A tryptophan at the start of a helix marks this site on a NifU C-terminal domain-containing protein of the NIF FeS cluster assembly system, from Mycobacteriaceae. Beside it lie the strands and loops of the target's N-terminal segment. Every structure and every change in binding described here is a prediction, and none comes from an experiment.

Target sequence: MTPLLHPEVTEDPQTLRWVTDTGALPDGLADQLLADGTLTAVEIGQGEIRTRLAPGHTWTGAGPAVRTALFRALSTPSELRHQIAQLMAREVEPLVTSHGGTIRVISITDDVVNVALDGACGHCTLQARTLNSLVTKAIRARFPQIRAVRAVHVKEG

Starting minibinder, 68 residues: SREYYIRMFRYTERLTLRFLSRQSRKVKRRYRRIVRNFERDQSEEGARRSLDDINELHDEIVWAEQDQ

Predicted complex (target, then binder):
């Protein structure tokens, strides 16, 4: 189970709206989805992807293939990193900053998010453990495929 | 996580219910079986399987509705 991808009906019979928790697609995804002739348009918006079906196709027939293609594109490591970066900026960084710390994503390897969590006051081991637990909870609530969030000490530069 | 799968199941369950009154007896029975299985096994793996099941049903309903 990975990104949210949930189809919704629209007024246009040829267009299906896919609710998702991503704001961006990988470069070239639209071209890939258009290449086999199943879709005539792929449009990306805030929290949604709109797909327009080519004439001669039905959603019952084409839906599984379209879902699979979207799911694969949204599950790539670079897209996951972008989605986590958006969550970090919107929800996590304010929380960490309110506790006197800074945080940024360093890498995502084997479903582990490695972050630089620096309170400048790394003297508060209990506070650092509490912040890491809160950060882990926030990330895994939206990305359950993430096994752990690991804090590392890395100099900026 | 288990909590994520349960939350997403309830979300998709509610969205699917919006279409259910218009569905065939077969589809209604499938929906009820999925919900029953979910209520009977909310372990992490059970909830994950039930989420996959309700998502599949919801997809099929939406695709059929859009084709009409």
């Amino acid at each position: 189970m990975t990104p949210l991808l949930h189809p919704e009906v629209t007024e246009d019979p040829q267009t299906l709206r896919w609710v998702t928790d991503t704001g961006a697609l990988p470069d070239g995804l639209a071209d890939q989805l258009l290449a086999d002739g199943t879709l005539t348009a792929v449009e990306i918006g805030q929290g949604e992807i709109r797909t327009r079906l080519a004439p001669g196709h039905t959603w019952t027939g084409a839906g599984p293939a379209v879902r699979t293609a979207l799911f694969r594109a949204l599950s790539t490591p670079s897209e996951l990193r972008h989605q986590i970066a958006q969550l970090m900026a919107r929800e996590v960084e304010p929380l960490v900053t309110s506790h006197g710390g800074t945080i940024r994503v360093i890498s995502i390897t084997d479903d582990v998010v490695n972050v630089a969590l620096d309170g400048a006051c790394g003297h508060c081991t209990l506070q650092a453990r509490t912040l890491n637990s809160l950060v882990t909870k926030a990330i895994r609530a939206r990305f359950p495929q993430i096994r752990a969030v690991r804090a590392v000490h890395v100099k900026e530069g | 996580s288990r909590e994520y799968y349960i939350r997403m199941f309830r979300y998709t369950e509610r969205l699917t219910l919006r279409f259910l009154s218009r569905q065939s007896r077969k589809v209604k029975r499938r929906y009820r079986r999925i919900v029953r299985n979910f209520e009977r096994d909310q372990s992490e793996e059970g909830a994950r399987r039930s989420l996959d099941d309700i998502n599949e049903l919801h997809d099929e309903i939406v695709w059929a509705e859009q084709d009409q």

The tryptophan is target Trp59, and binder helix 3 meets it with Trp63, Gln66 and Asp67. Binder helix 1 lies along target Met1, Leu4 and His6. All swaps are in the binder, and each candidate is made from and compared with the parent, the best design up to that point.

Candidate 1 swaps His58 to Trp and Gln66 to Tyr, and the modelled interface deteriorates sharply. In the parent, His58 hydrogen-bonds to target His6 and the Pro7 backbone, while Gln66 bonds to the backbone of target Thr10, Asp12 and Thr15. The candidate cannot be placed reliably. Larger rings may crowd these sites, but neither swap can be blamed alone.

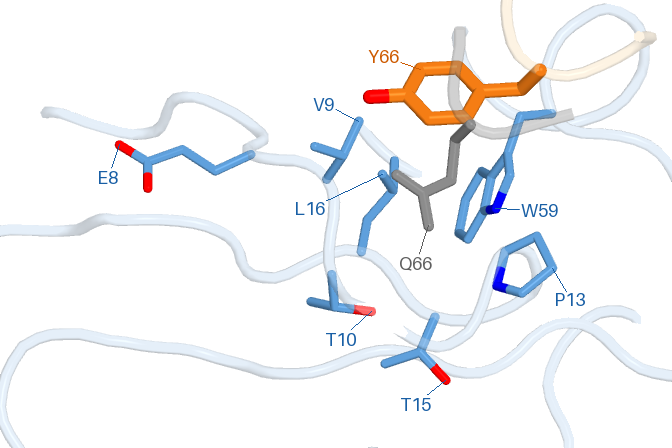
Gln66 to Tyr near target Val9, Thr10, Pro13 and Trp59, with the old side chain gray, the new one orange and target residues blue. The close-ups each come from a single predicted structure, whose polar contacts are dashed; the text counts only contacts that most of the models share.

Candidate 2 takes Arg18 to His in helix 1 and Leu51 to Val in helix 3, leaving the modelled interface essentially unchanged. Neither position keeps a consistent contact with the target, before or after. Elsewhere, binder Thr12 reaches target His6 and binder Trp63 leaves target Trp18. The parent stays.

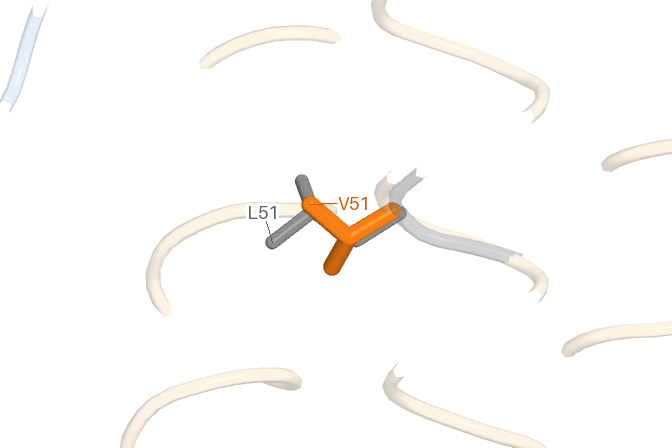
Leu51 to Val, with the old binder overlaid on the new pose and no target residue near enough to draw.

With Leu15 to Val and Ala64 to Ile, the modelled interface of candidate 3 holds level. The shorter valine on helix 1 still reaches target His6, and position 64 on helix 3 only grazes target Thr60 either way. Binder Thr12 and Val62 pick up target His6 and Leu16, respectively, without evident benefit. Neither swap is kept.

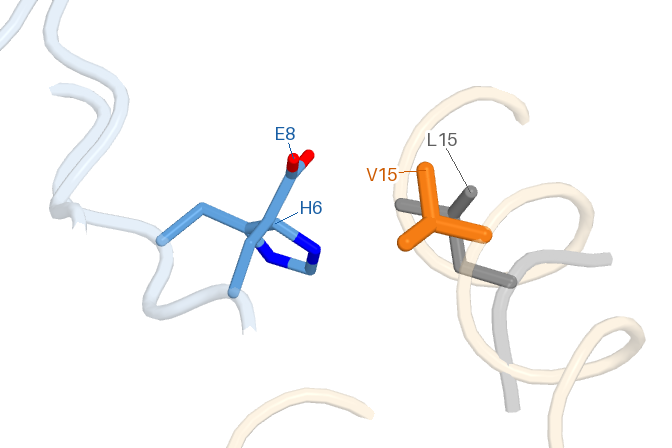
Leu15 to Val beside target His6 and Glu8.

Candidate 4 swaps Gln66 to Asn and Asp67 to Thr, and the modelled interface deteriorates severely. The parent's Asp67 hydrogen-bonds to target Thr60 and the backbone of Trp59 and Thr60, at a helix start where a carboxylate is well suited to accept bonds from free amides. No trustworthy pose emerges for the candidate. Losing that charge, shortening the reach of position 66, or both could be responsible.

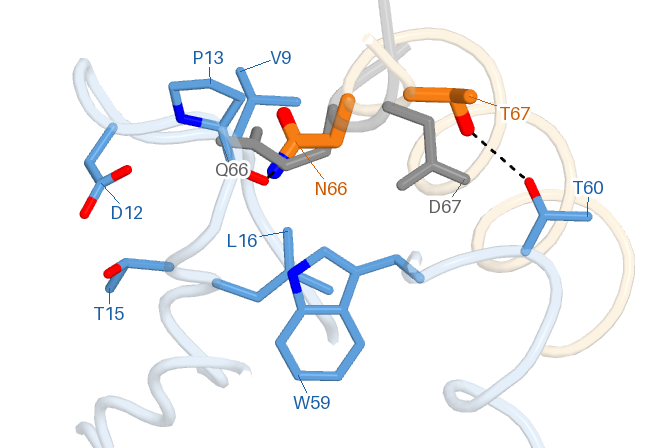
Gln66 to Asn and Asp67 to Thr near target Asp12, Thr15, Trp59 and Thr60.

In candidate 5, Gln66 to Thr is the only swap, and the modelled interface deteriorates. Threonine still rests against target Pro13, Leu16 and Trp59, but gives up Val9 and the backbone hydrogen bonds. It is probably too short to reach the loop backbone as glutamine does. The starting design remains the parent.

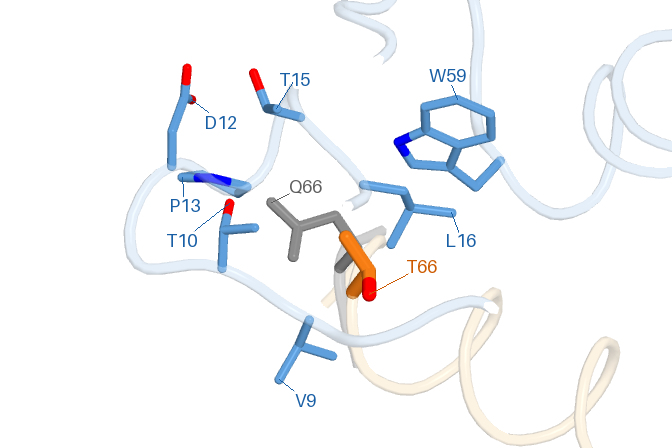
Gln66 to Thr among target Val9, Thr10, Asp12, Pro13, Thr15, Leu16 and Trp59.

Candidate 6 pairs His58 to Tyr with Trp63 to Tyr, and the modelled interface improves. Tyr58 keeps the bond to the target Pro7 backbone but drops the contacts with His6. Tyr63 retains target Trp18, Trp59, Gly63 and Pro64, adds Pro7 and Leu16, and hydrogen-bonds to the Gly63 backbone. Binder Gln66 also gains a bond to the target Pro13 backbone. The smaller ring at 63 may settle better into this largely nonpolar pocket, though the two effects cannot be separated. Both swaps pass into the new parent.

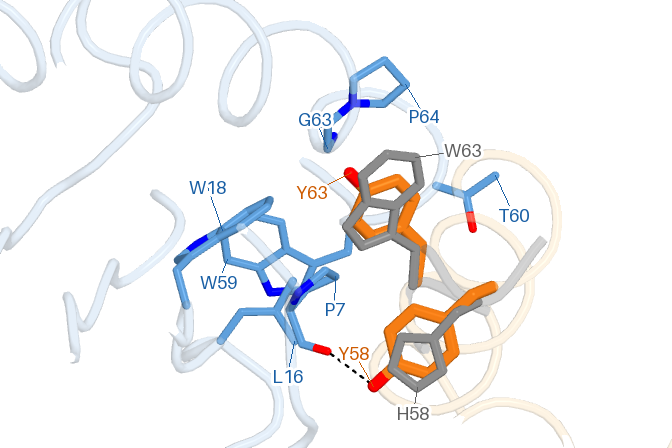
Trp63 to Tyr and His58 to Tyr with target Pro7, Leu16, Trp18, Trp59 and Gly63.

Tyr63 to Phe, candidate 7, leaves the modelled interface about where it was. Phenylalanine touches the same target residues and loses the bond to the target Gly63 backbone, suggesting that the ring matters more than the hydroxyl. The parent keeps tyrosine.

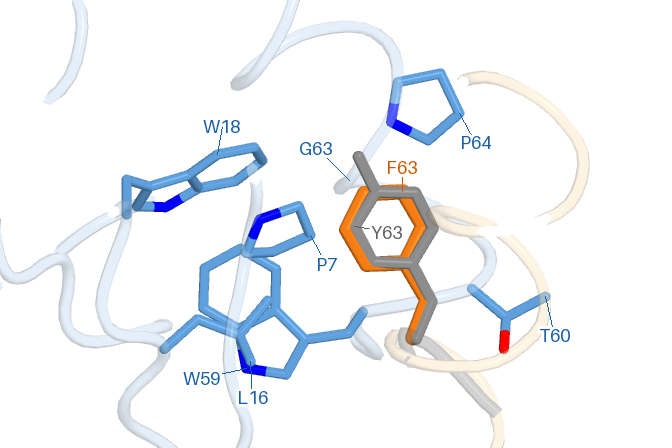
Tyr63 to Phe among target Leu16, Trp18, Trp59, Gly63 and Pro64.

Candidate 8 swaps Tyr11 to Arg and Asp59 to Ala, and the modelled interface is no better or worse. On helix 1, Arg11 keeps target Leu4 but loses His6. On helix 3, Ala59 keeps target Pro7 but cannot form the salt bridge to Arg67. That charge pair appears dispensable here, perhaps because water competes for it. The swaps are dropped.

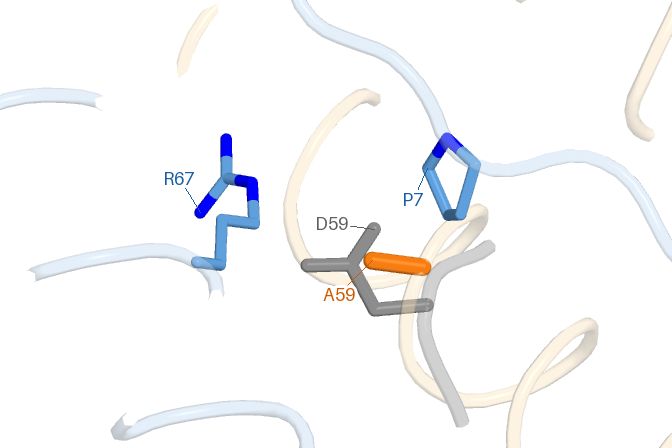
Asp59 to Ala beside target Pro7 and Arg67.

With Leu15 to Tyr and Tyr63 to Gln in candidate 9, the modelled interface deteriorates greatly. No dependable pose is available to compare with the parent, where Leu15 meets target His6 and Tyr63 occupies the pocket by target Trp59. A flexible polar chain is plausibly a poor substitute for that ring, although extra bulk at 15 may also contribute.

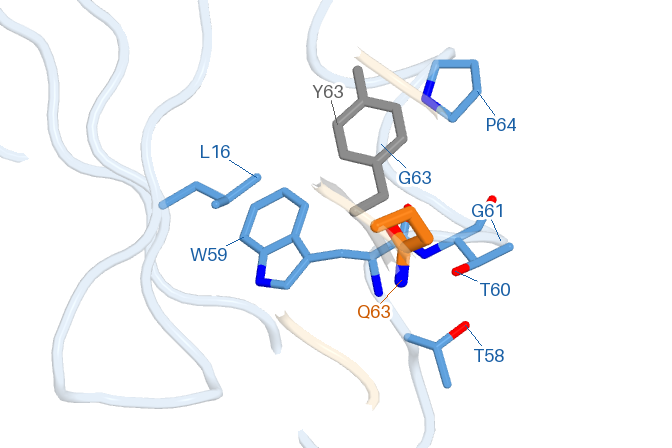
Tyr63 to Gln, overlaid on the parent's pose, near target Leu16, Trp59, Gly63 and Pro64.

Candidate 10 carries Tyr4 to Arg and Lys26 to Arg, and the modelled interface improves. On helix 1, Arg4 preserves the bond to the target Thr2 backbone, trades packing against Thr2 and Pro144 for Met1, and forms a salt bridge with target Asp21. Position 26 on helix 2 has no lasting target contact in either form. The new charge pair is therefore the likelier cause, though it is not tested alone. This candidate becomes the parent.

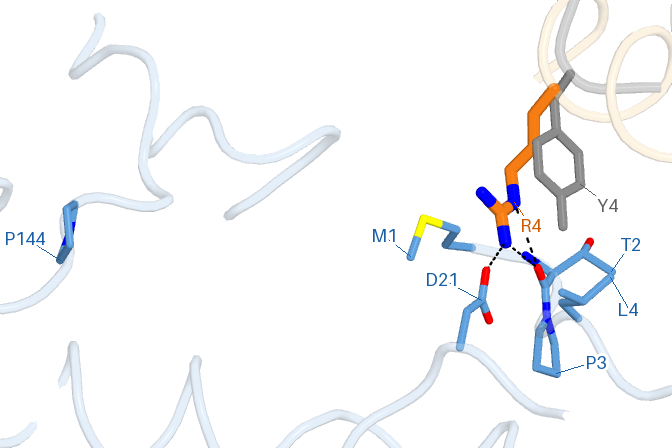
Tyr4 to Arg near target Met1, Thr2, Asp21 and Pro144.

In candidate 11, Glu65 to Trp and Gln66 to Val leave the modelled interface on a par with the parent's. Trp65 only brushes target Val9, which glutamate leaned against. Val66 keeps target Val9, Leu16 and Trp59 but loses Pro13 and the backbone bonds. The contacts do not explain why this is tolerated when threonine is not, and both the parent and the neighbouring residue differ. Neither swap carries forward.

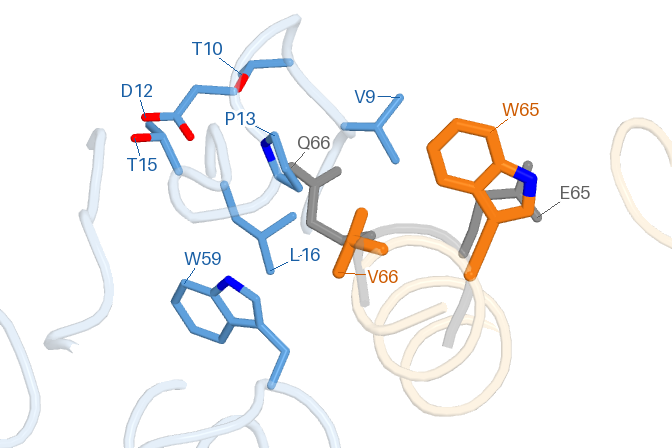
Gln66 to Val and Glu65 to Trp with target Val9, Pro13, Leu16 and Trp59.

Candidate 12 makes the single swap Thr12 to Ile, and the modelled interface improves. Threonine has no persistent partner in the parent, whereas isoleucine lies against target His6, and neighbouring binder Tyr11 gains a hydrogen bond to the same histidine. The larger nonpolar side chain probably fills a gap between helix 1 and the imidazole ring. Ile12 joins the parent.

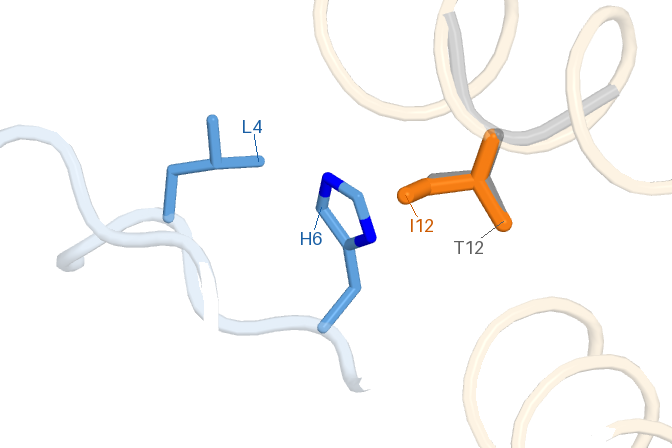
Thr12 to Ile beside target Leu4 and His6.

Ile6 to Lys and Tyr63 to Arg make candidate 13, whose modelled interface deteriorates sharply. Its placement is too uncertain for contacts to be read. In the parent, Ile6 on helix 1 does not regularly touch the target, so suspicion falls on putting a charge where Tyr63 meets target Leu16, Trp18 and Trp59. An effect of Lys6 is not excluded.

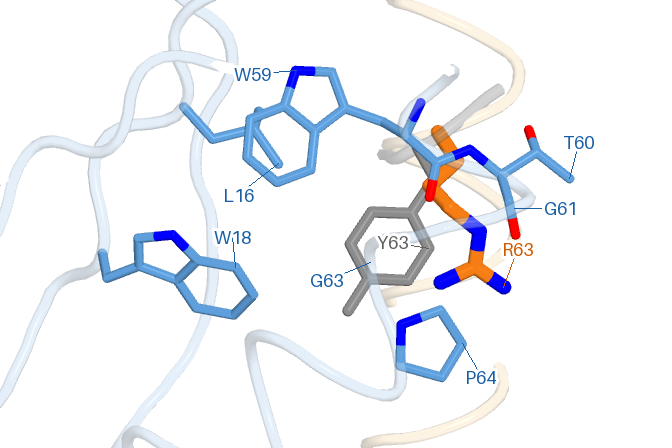
Tyr63 to Arg, overlaid on the parent's pose, among target Leu16, Trp18, Trp59 and Pro64.

Candidate 14 swaps Asn55 to Gln and Tyr58 to Leu, both in helix 3, and the modelled interface holds steady. Where asparagine only skims the target, Gln55 bonds to the Leu5 backbone and rests against Arg67. Leu58 keeps target His6 but loses both packing and hydrogen bonding with Pro7. Gain and loss may cancel, or both may be small. The parent stands.

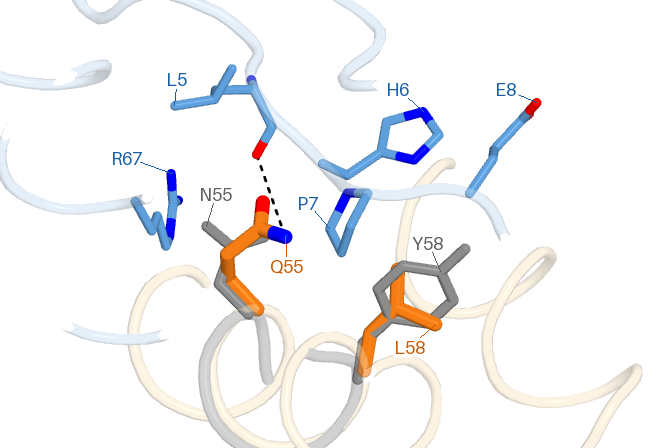
Asn55 to Gln and Tyr58 to Leu near target Leu5, His6, Pro7 and Arg67.

Candidate 15 combines Asn55 to Met with Tyr58 to Leu, and again the modelled interface hardly shifts. Met55 makes only glancing contact with target Leu5, Arg67 and Phe71, while Leu58 meets target His6 as before. Since leucine is tolerated without the Gln55 bond, the Pro7 contacts of Tyr58 seem to contribute little. These swaps are also set aside.

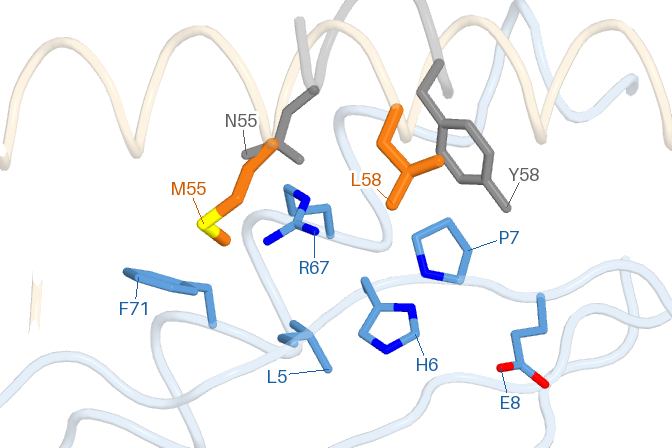
Tyr58 to Leu and Asn55 to Met near target Leu5, His6, Pro7, Arg67 and Phe71.

With Tyr58 to Phe and Glu65 to Met, candidate 16 gives a comparable modelled interface. Phe58 covers target His6 and Pro7 without the backbone bond, and Met65 takes glutamate's place against target Val9. Neither the hydroxyl nor the charge appears necessary, and the parent is retained.

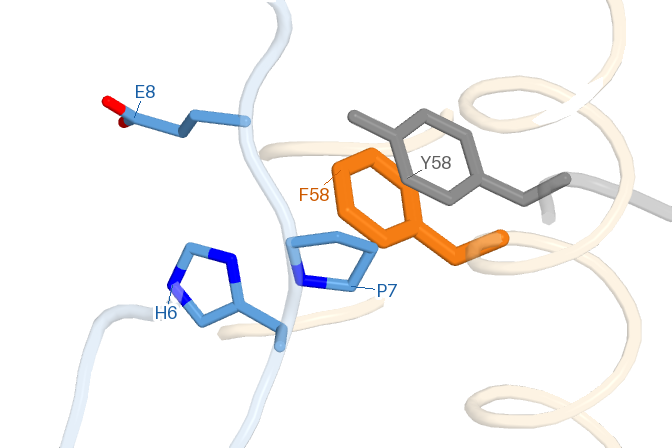
Tyr58 to Phe beside target His6, Pro7 and Glu8.

Candidate 17 swaps Val62 to Lys and Tyr63 to Phe, with no real change in the modelled interface. Lys62 keeps valine's contacts with target Pro7 and Glu8 and adds a salt bridge to Glu8, while Phe63 fills the pocket without its backbone bond. Binder Tyr58 shifts its hydrogen bond from target Pro7 to Glu8, and binder Gln66 loses its bond to target Thr15. The polar gains and losses may offset one another, and the swaps are not adopted.

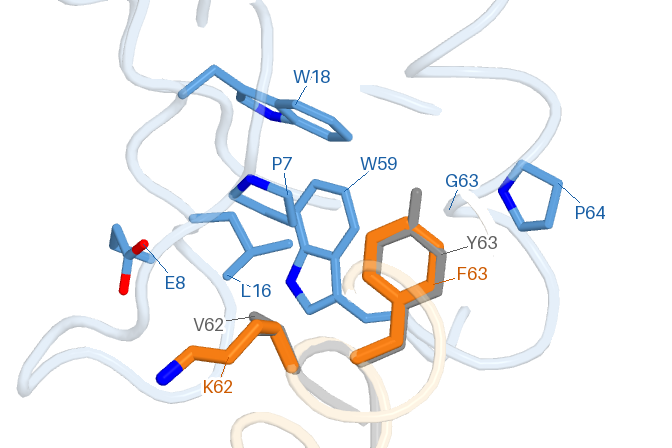
Tyr63 to Phe and Val62 to Lys with target Pro7, Glu8, Trp18 and Trp59.

The best design overall is candidate 12, which carries Tyr4 to Arg, Thr12 to Ile, Lys26 to Arg, His58 to Tyr and Trp63 to Tyr. Its modelled interface improves greatly on the start and is predicted with confidence.

Final sequence: SRERYIRMFRYIERLTLRFLSRQSRRVKRRYRRIVRNFERDQSEEGARRSLDDINELYDEIVYAEQDQ

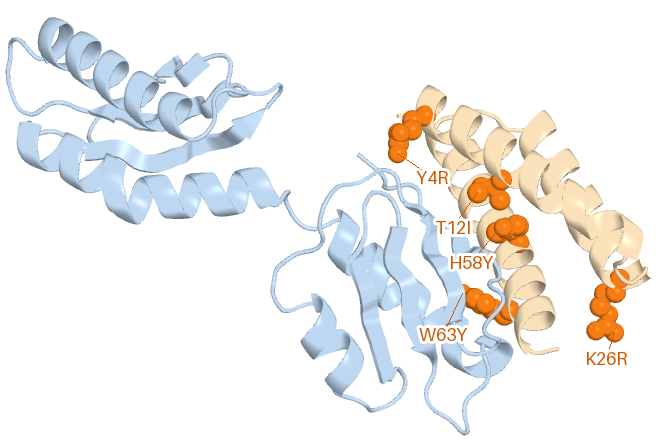
The whole final complex, with the target pale blue, the binder pale orange and side chains that differ from the start as orange spheres.

The predictions favor a binder anchored by the end of helix 3. Position 63 suits a single aromatic ring, tyrosine or phenylalanine, against target Leu16, Trp18, Trp59 and Pro64. Beside it, binder Gln66 offers a long amide to the target backbone between Thr10 and Thr15, and binder Asp67 offers a carboxylate to the helix start at target Trp59. Position 58 accepts tyrosine, phenylalanine or leucine against target His6. On helix 1, the favored designs place a nonpolar isoleucine at 12 against that same histidine and an arginine at 4 within reach of target Asp21. Salt bridges to target Arg67 or Glu8 show no clear predicted benefit.

The models argue against threonine at 66, although valine is tolerated there alongside Trp65. They also caution against glutamine or arginine at 63, Trp58 with Tyr66, and Asn66 with Thr67, though each of these warnings rests on a double swap.